The target is hydrogenase 2 maturation endopeptidase from Candidatus Methanofastidiosa.

The target's sequence: MKKIIVLGIGNPYLKDDRIGPKVVEDLEMLFKGRENIIFEIFYSSGIELLDSILDYDCAIFVDSIISNEVGKINYLTLEEILNLPETSSPHSTNFSTMIKLGMKISPNRMPSKILFCAIGIKDPFTFSDEFSSDLEESYIKILEEIKDKINDSST

The 67-residue minibinder we start from, our first template: MRKMYDVSFEEFYNGTVEMRDFAQFILDDPDSPAGKLLDDEQREKAKAQVEILKAILAIMDAIRAAQ

Folding the sequences together gives this model.
């Protein structure tokens, strides 16, 4: 049975940057009882994420990216993340560093599949617990789409 | 899984540093991928956010130094 970790990344005090943690919080409830799928929330990306993904078959990161296409999910493979420009998202530079380190020091413990679900947002700059209206309107579609992606990865 | 708002001092500090650095970086490089996408309203929000995050970090630094 494949072991999957799904990580929601973002600062929940910063409006649209809450999208990753919020989606993962709701996904945990939807996948209640699935013991092979673990959900976690991190407020920043850093080296501590490396410990959380070791010995999993698959790691799925749910994060945000600044985009004109609010609510659109950009599905990125590990190779695509490693080639992303450093200023594409609040967290992308730290992801590259963490992955490169893990591949160097613990290659046999790294997940064989790493997937990033980068959700388009427009305002991670405002202290608020409310999403932008465009993002709020897209929320259910975002949740269902990532739910389906997790199910596809668990076969 | 943890509760979304159950955040430690260190986690809040590190997340604040990350967002300050991101916001400052895209403001300093308007031709970057994210910088190109900011309209004037988003840019003014980012400028204000950088100053707020700096102030929060200065307070948190002072708290650490007092311990």
């Amino acid at each position: 049975m494949k072991k999957i970790i799904v990580l929601g990344i973002g600062n929940p005090y910063l409006k649209d940057d809450r999208i990753g943690p919020k989606v993962v919080e709701d996904l945990e409830m939807l996948f209640k009882g699935r013991e092979n799928i673990i959900f976690e929330i991190f407020y920043s990306s850093g080296i501590e994420l490396l410990d959380s993904i070791l010995d999993y078959d698959c790691a799925i990161f749910v994060d945000s990216i600044i985009s004109n296409e609010v609510g659109k999910i950009n599905y990125l493979t590990l190779e695509e993340i490693l080639n992303l420009p450093e200023t594409s998202s609040p967290h992308s530079t730290n992801f590259s560093t963490m992955i490169k380190l893990g591949m160097k020091i613990s290659p046999n413990r790294m997940p064989s599949k790493i997937l990033f679900c980068a959700i388009g947002i427009k305002d991670p700059f405002t202290f608020s617990d409310e999403f932008s209206s465009d993002l709020e309107e897209s929320y259910i579609k975002i949740l269902e789409e990532i739910k389906d992606k997790i199910n596809d990865s668990s076969t | 899984m943890r509760k979304m708002y159950d955040v430690s001092f260190e986690e809040f500090y590190n997340g604040t540093v990350e967002m300050r650095d991101f916001a400052q970086f895209i403001l300093d490089d308007p031709d970057s991928p994210a910088g190109k996408l900011l309209d004037d309203e988003q840019r003014e929000k980012a400028k204000a956010q950088v100053e707020i995050l700096k102030a929060i970090l200065a307070i948190m630094d002072a708290i650490r130094a007092a311990q």

Every structure and every binding effect described here is a computed prediction; nothing has been measured.

Let us evaluate p.Arg2Phe/p.Met4Ile, two mutations in the binder's N-terminal loop: better binder, worse binder, or equivalent? A far worse binder, by prediction, so the template stays as it is. In the template, the binder's Arg2 lies against the target's Ile41 and Tyr43. Met4 nestles among the target's Pro12, Arg18, Pro21, Lys22 and Glu25, while its backbone hydrogen-bonds to Tyr43. In the mutant, Phe2 has only slight contact with Glu25, and Ile4 has no lasting contact at all. Neighboring Met1 also loses Glu25, Glu28 and Phe39. The likely reason is that this stretch of loop loses its hold on the target, but with both mutations made together, we can't say which one does the damage.

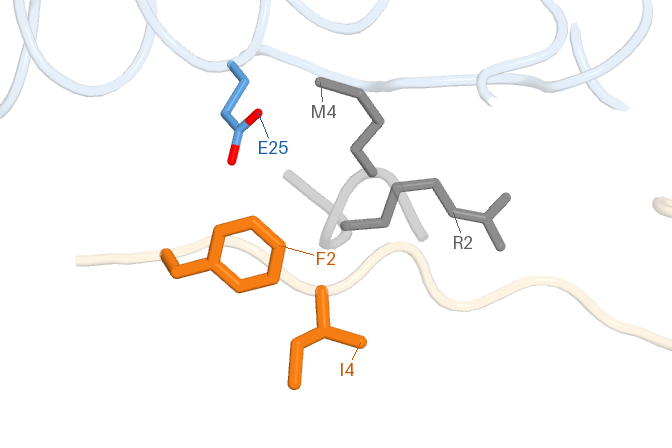
Close-up of p.Arg2Phe/p.Met4Ile near the target's Glu25, with the old side chains in gray, the new ones in orange and the target's residues in blue; the old binder is laid onto the new pose. In every panel, a dashed line is a polar contact in that particular model; some don't hold up in repeat predictions, and the text doesn't count them.

What if we change Met4 alone? For binding to the target, is the p.Met4Lys variant an upgrade or a downgrade? A downgrade, the model predicts, and the template is kept. Lys4 gives up the whole Met4 pocket and its backbone hydrogen bond, keeping only a light touch on the target's Tyr43. There are gains elsewhere: the binder's Glu11 and Gln49 form hydrogen bonds to the backbone of Tyr43 and Pro124. But Tyr5 loses its hydrogen bond to the backbone of Pro12. A plausible reading is that a positive charge is a poor stand-in for a greasy side chain beside the target's Arg18 and Lys22.

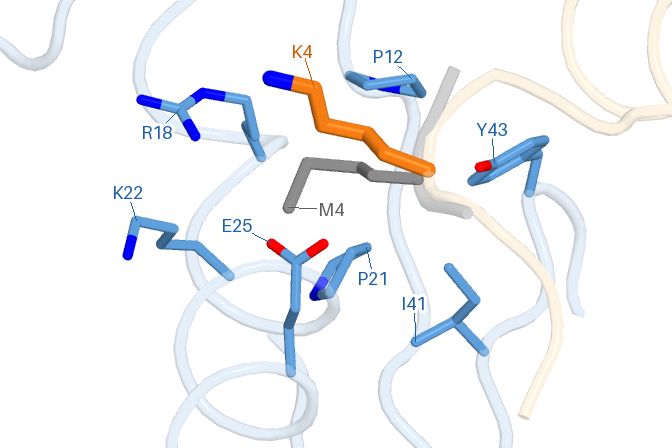
Close-up of p.Met4Lys, with the target's Pro12, Arg18, Pro21, Lys22, Glu25, Ile41 and Tyr43.

Now to the binder's first helix, where Glu18 sits, and to Leu38 in the loop that follows it. Would swapping the template for the p.Glu18Leu/p.Leu38Ala variant improve our hit against the target? No, it is predicted to be a large setback, and the template stands. Glu18 rests on the target's Ser44 and His91, and its side chain hydrogen-bonds to Ser45, including that residue's backbone, and to His91 and Asn94. Leu18 stays near some of the same residues but only lightly. Leu38 had just a faint contact with Ile66, and Ala38 has none. Leucine's side chain cannot form hydrogen bonds, which probably accounts for part of the loss, although the paired mutation prevents a firm verdict.

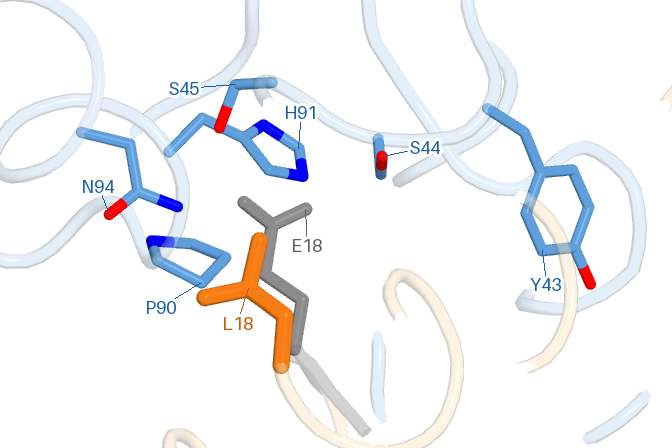
Close-up of p.Glu18Leu, with the target's Tyr43, Ser44, Ser45, Pro90, His91 and Asn94.

One turn further along that helix is Met19's neighborhood. Can you tell me, please, whether binding to the target gets worse or better with the p.Met19Ser/p.Leu38Val variant? Better, most likely, and this mutant becomes the new template, carrying Ser19 and Val38 forward. The surprise is in the contacts. Met19 lies against the target's Leu14, Asp17 and Pro90, whereas Ser19 makes only light contact with Asn11, Leu14 and Asp17. Val38 touches Ile66 as faintly as Leu38 did, and the binder's Ala34 loses Ile66. The contacts, then, don't explain the predicted gain, and we can't divide it between the two mutations.

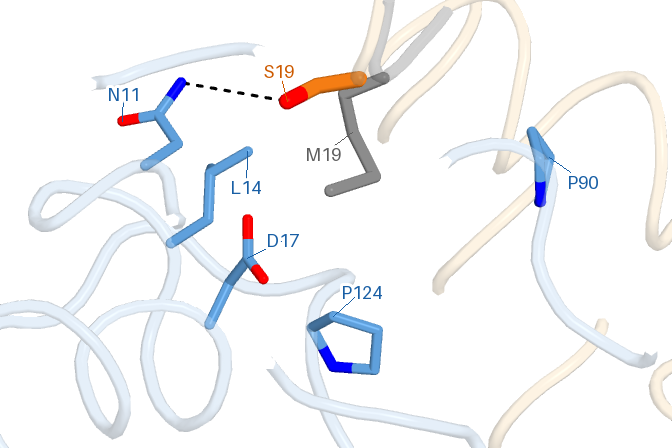
Close-up of p.Met19Ser, with the target's Asn11, Leu14, Asp17, Pro90 and Pro124.

Turn to the second helix, where the small Ala46 rests on the target's Phe125. Is the p.Ala46Glu variant a stronger binder? No, it is predicted to be a weaker one, and the template is unchanged. Glu46 hydrogen-bonds to the target's Thr93 instead, in a modelled pose that differs from the template's, so the two can't be matched contact by contact. One inference is that a charged side chain sits poorly against the aromatic Phe125.

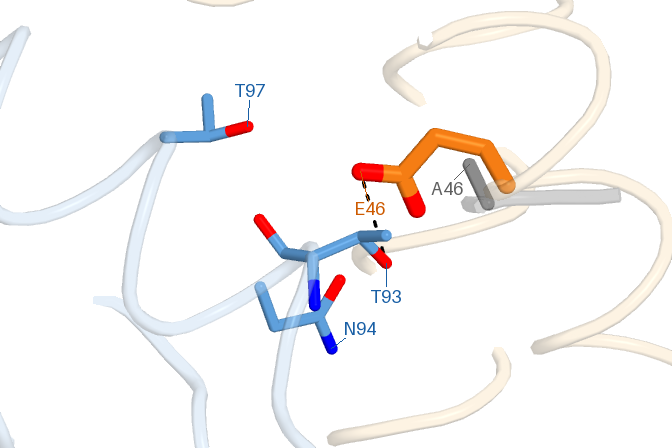
Close-up of p.Ala46Glu, with the target's Thr93, Asn94 and Thr97; the old binder is laid onto the new pose.

Back to the N-terminal loop for Tyr5, and to Glu11 at the start of the first helix. Assuming the p.Tyr5Leu/p.Glu11Leu variant were built, would it beat the template at binding the target? Probably not; it is expected to fall short, and the template remains. Tyr5 packs against the target's Pro12 and Tyr13, and its side chain hydrogen-bonds to the backbone of Pro12. Leu5 has no steady contact. Leu11 does improve on Glu11's faint touch, settling on Phe42 and Tyr43. Meanwhile, Met1 loses its backbone hydrogen bond to Glu28. Leucine can't replace the hydrogen bond of Tyr5, which may be part of the cost, but the pair was tested only together.

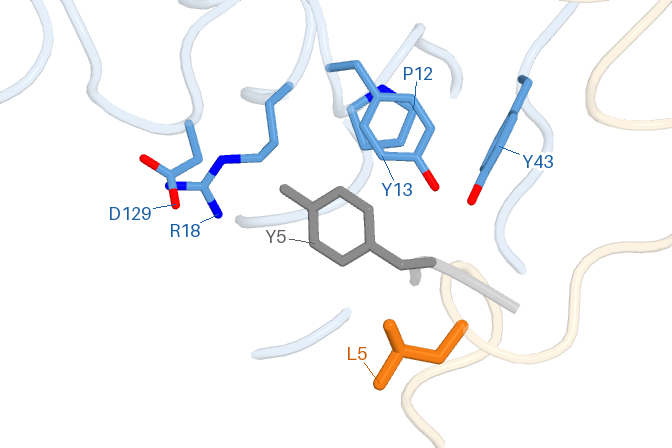
Close-up of p.Tyr5Leu, with the target's Pro12, Tyr13, Arg18, Tyr43 and Asp129.

How much depends on the very first residue? Evaluate p.Met1Tyr/p.Ser32Lys, the second mutation lying in the loop between the helices: better binder, worse binder, or equivalent? Equivalent, by prediction, and we keep the template. Yet Met1 reaches the target's Val24, Glu25, Glu28, Phe39, Glu40 and Ile41, and Tyr1 holds none of them steadily. Lys32 adds only a slight touch on Thr87. Look next door, though: the binder's Lys3 now forms a salt bridge with Glu28 and a hydrogen bond to the backbone of Phe39. These new contacts may offset what Met1 gives up.

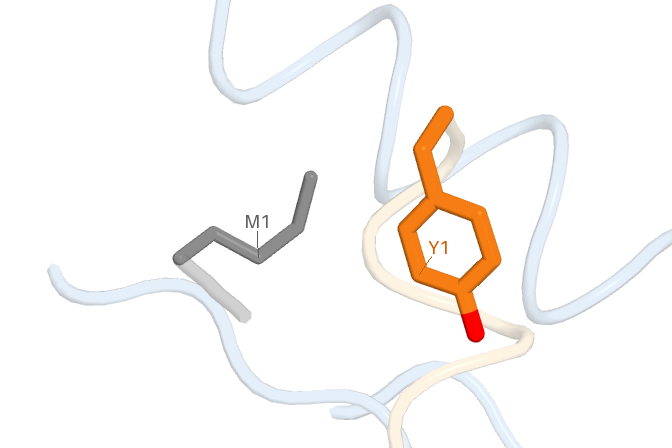
Close-up of p.Met1Tyr, with the old binder laid onto the new pose and no target residue close enough to be drawn.

Late in the first helix come Phe25, which has no steady contact in the current template, and Ile26, which packs on the target's Phe125. For binding to the target, is the p.Phe25His/p.Ile26Val variant an upgrade or a downgrade? An upgrade, the model predicts, and the template now also carries His25 and Val26. His25 forms a hydrogen bond to the target's Glu86, Val26 keeps the contact with Phe125, and the binder's Pro33 gains Thr87. A polar side chain beside an acidic residue is a sensible match, so the new hydrogen bond may help, though the two mutations were never separated.

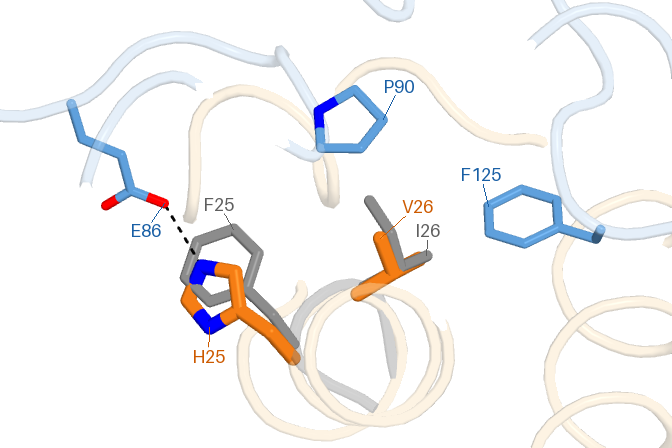
Close-up of p.Phe25His/p.Ile26Val, with the target's Glu86, Pro90 and Phe125.

Ser19 now hydrogen-bonds to the target's Asn11, and Leu37, in the loop between the helices, packs on Ile66. Would swapping the template for the p.Ser19Tyr/p.Leu37Asp variant improve our hit against the target? No, it is predicted to be a large setback, and the template holds. On paper, Tyr19 looks rich: it packs on Asn11, Leu14, Asp17, Pro90 and His91, and hydrogen-bonds to Asp17, His91 and the backbone of Asn11. Asp37, however, trades Ile66 for a backbone hydrogen bond to Lys122. Glu18 loses Ser44 and its bond to the backbone of Ser45. Perhaps the bulky tyrosine disturbs its neighbors, but Asp37 could share the blame.

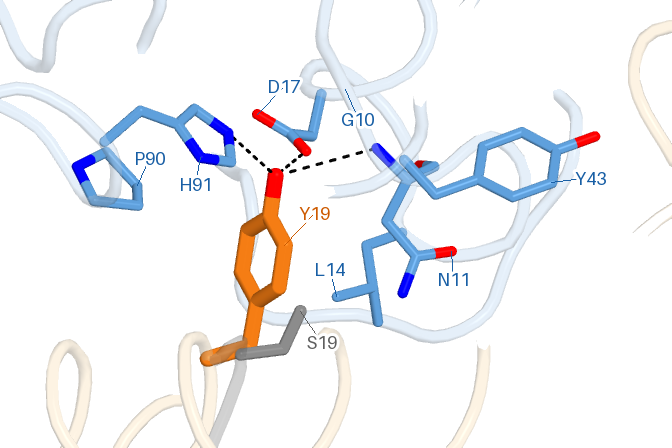
Close-up of p.Ser19Tyr, with the target's Gly10, Asn11, Leu14, Asp17, Tyr43, Pro90 and His91.

What about a complete charge reversal in the second helix? Can you tell me, please, whether binding to the target gets worse or better with the p.Lys54Asp variant? Most likely neither, and the template stays. Lys54 has no steady contact with the target, and neither does Asp54. Val26 loses its contact with Phe125, without a predicted penalty overall. The simplest inference is that position 54 is too far from the target for its charge to matter much.

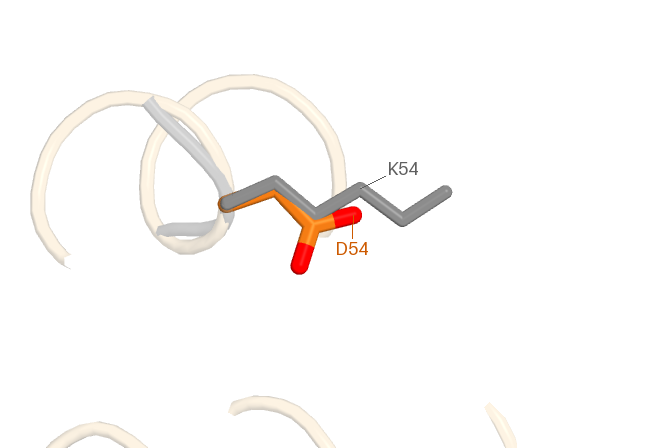
Close-up of p.Lys54Asp, with no target residue close enough to be drawn.

Phe22, in the first helix, packs on the target's Ile66, Ser89, Pro90 and Phe125, while Lys3 in the N-terminal loop has no steady contact. Is the p.Lys3Leu/p.Phe22Ile variant a stronger binder? No, it is predicted to be far weaker, and the template is retained. Leu3 does gain the target's Ile41, but Ile22 keeps none of Phe22's partners and packs on His91 alone. Met1 also loses its backbone hydrogen bond to Glu28. Isoleucine is smaller than phenylalanine and not aromatic, so it probably fills this site less well; still, Leu3 may contribute to the loss.

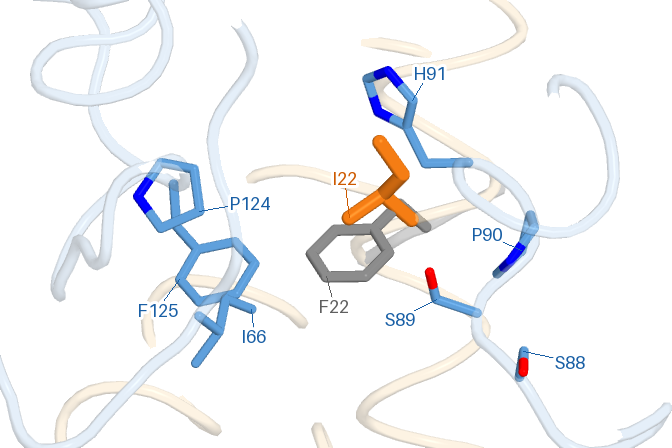
Close-up of p.Phe22Ile, with the target's Ile66, Ser88, Ser89, Pro90, His91, Pro124 and Phe125.

Could position 22 be polar instead? Assuming the p.Phe22Glu/p.Ala46Ile variant were built, would it beat the template at binding the target? Probably not; it is expected to fall short, and the template is kept. Glu22 forms hydrogen bonds to Ser89 and to the backbone of His91, but gives up the packing of Phe22. Ile46 stays on Phe125, as Ala46 did. His25 loses its hydrogen bond to Glu86 and rests on Ser89 and Pro90 instead. The new hydrogen bonds apparently don't repay the lost nonpolar packing, with the caveat that Ile46 came along too.

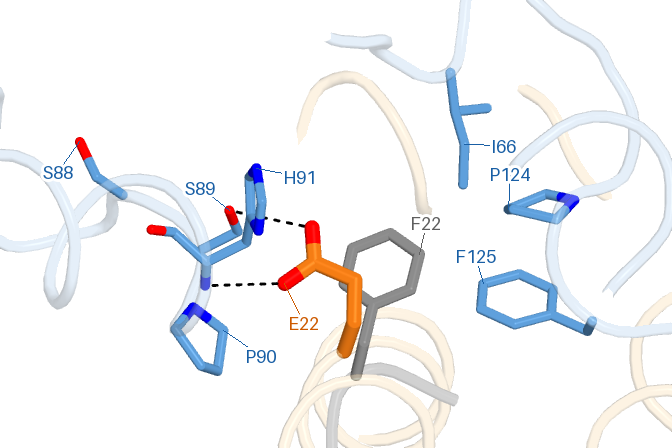
Close-up of p.Phe22Glu, with the target's Ile66, Ser88, Ser89, Pro90, His91, Pro124 and Phe125.

Near the end of the second helix, evaluate p.Arg64Lys: better binder, worse binder, or equivalent? Equivalent, by prediction, and the template doesn't change. Neither Arg64 nor Lys64 has steady contact with the target, and the positive charge is preserved, so little difference is to be expected.

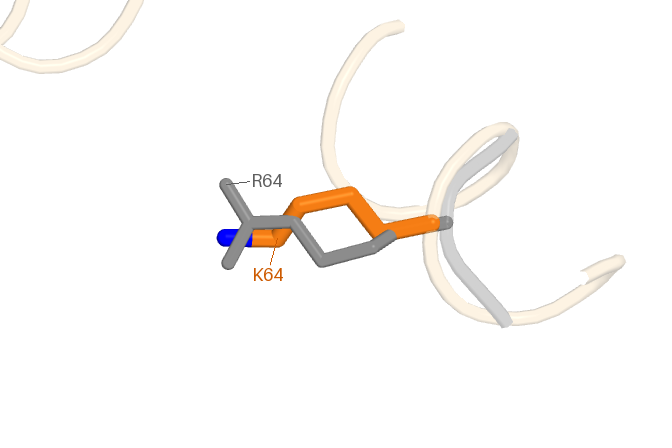
Close-up of p.Arg64Lys, with no target residue close enough to be drawn.

Let us return to positions 3 and 37 with a different pair. For binding to the target, is the p.Lys3Gly/p.Leu37Glu variant an upgrade or a downgrade? Neither; it is predicted to be a sideways move, and the template stays. Gly3, like Lys3, has no steady contact. Glu37 still packs on the target's Ile66, adds Ser67, and hydrogen-bonds to the backbone of Asn68. Glutamate is long enough to keep some nonpolar contact while its charged end finds a polar partner, which may be why the change is tolerated.

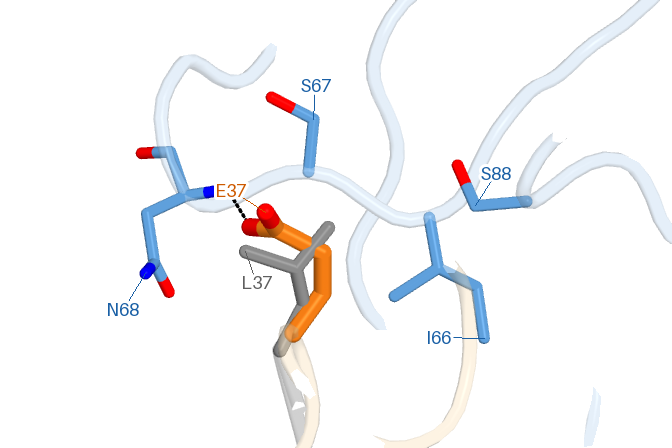
Close-up of p.Leu37Glu, with the target's Ile66, Ser67, Asn68 and Ser88.

In the second helix, Gln49 packs on the target's Phe125 and Phe127 and hydrogen-bonds to the backbone of Phe125. Would swapping the template for the p.Gln49Leu variant improve our hit against the target? Yes, an improvement is predicted, and Leu49 joins the template. It gives up the hydrogen bond, keeps both phenylalanines and adds Leu14. Elsewhere, Glu11 gains packing on Tyr43 and a hydrogen bond to its backbone, while Ile56 loses Phe127. This is a single mutation, so the predicted gain belongs to it, and the likely reason is that a nonpolar side chain suits these nonpolar surroundings.

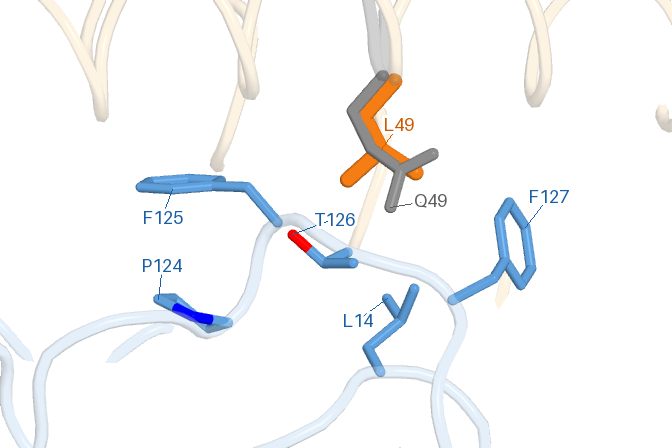
Close-up of p.Gln49Leu, with the target's Leu14, Pro124, Phe125, Thr126 and Phe127.

And if position 49 turns polar again, with a change at Ala34 in the loop between the helices? Can you tell me, please, whether binding to the target gets worse or better with the p.Ala34Arg/p.Leu49Asn variant? Worse, most likely, and the template keeps Ala34 and Leu49. Asn49 retains Phe125 but loses Leu14 and Phe127. Arg34 exchanges Ala34's contact with Ser88 for packing on Thr87 and a hydrogen bond to its backbone. Pro33, beside it, loses both Thr87 and Ser88. The smaller, polar asparagine probably suits this nonpolar patch less well, though Arg34 may also contribute.

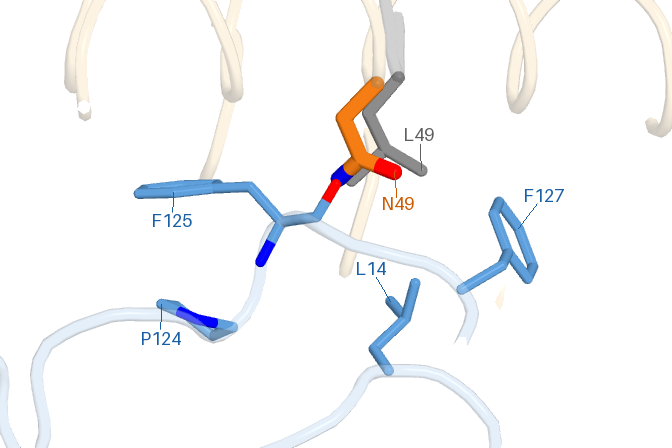
Close-up of p.Leu49Asn, with the target's Leu14, Pro124, Phe125 and Phe127.

So which design is the best overall? It is the template that gained Leu49, which differs from the start by p.Met19Ser/p.Phe25His/p.Ile26Val/p.Leu38Val/p.Gln49Leu. It is predicted to bind far better than the starting design, through a confidently modelled interface.

The final sequence: MRKMYDVSFEEFYNGTVESRDFAQHVLDDPDSPAGKLVDDEQREKAKALVEILKAILAIMDAIRAAQ

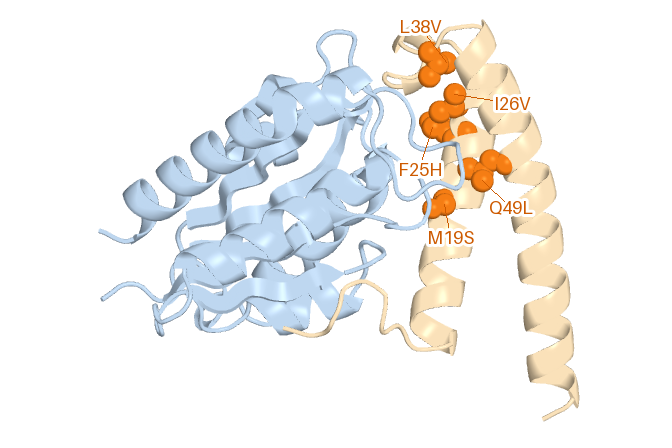
The whole final complex, with the target in pale blue, the binder in pale orange and the side chains that differ from the start as orange spheres.

What, then, does this target want from a binder? The predictions favor a nonpolar Met4 among the target's Pro12, Arg18, Pro21, Lys22 and Glu25; lysine there is worse by itself. They favor leucine at position 49, against Leu14, Phe125 and Phe127. At position 46, alanine beats glutamate beside Phe125, while isoleucine remains unresolved.

Other lessons rest on paired mutations and deserve more caution. Keep a large aromatic at 22, since both isoleucine and glutamate appear in losing pairs. Keep Glu18 for its hydrogen bonds around Ser45 and His91, and Tyr5 for its bond to the backbone of Pro12. A small serine at 19 looks preferable to methionine or tyrosine, and a histidine at 25 can reach Glu86. Position 37 accepts glutamate in a neutral pair, but aspartate appears in a losing one.

Avoid, above all, judging by contacts alone: Met1 touches much of the target, yet its replacement comes out even in its pair, while Tyr19 gains many contacts in a mutant that fares far worse. Positions 54 and 64, away from the target, seem free to vary, at least for the changes tried. Lys45, which pairs with the target's Asp123, and Ile52 and Leu53, which pack on Phe127, look useful in the model, but no mutation has tested them.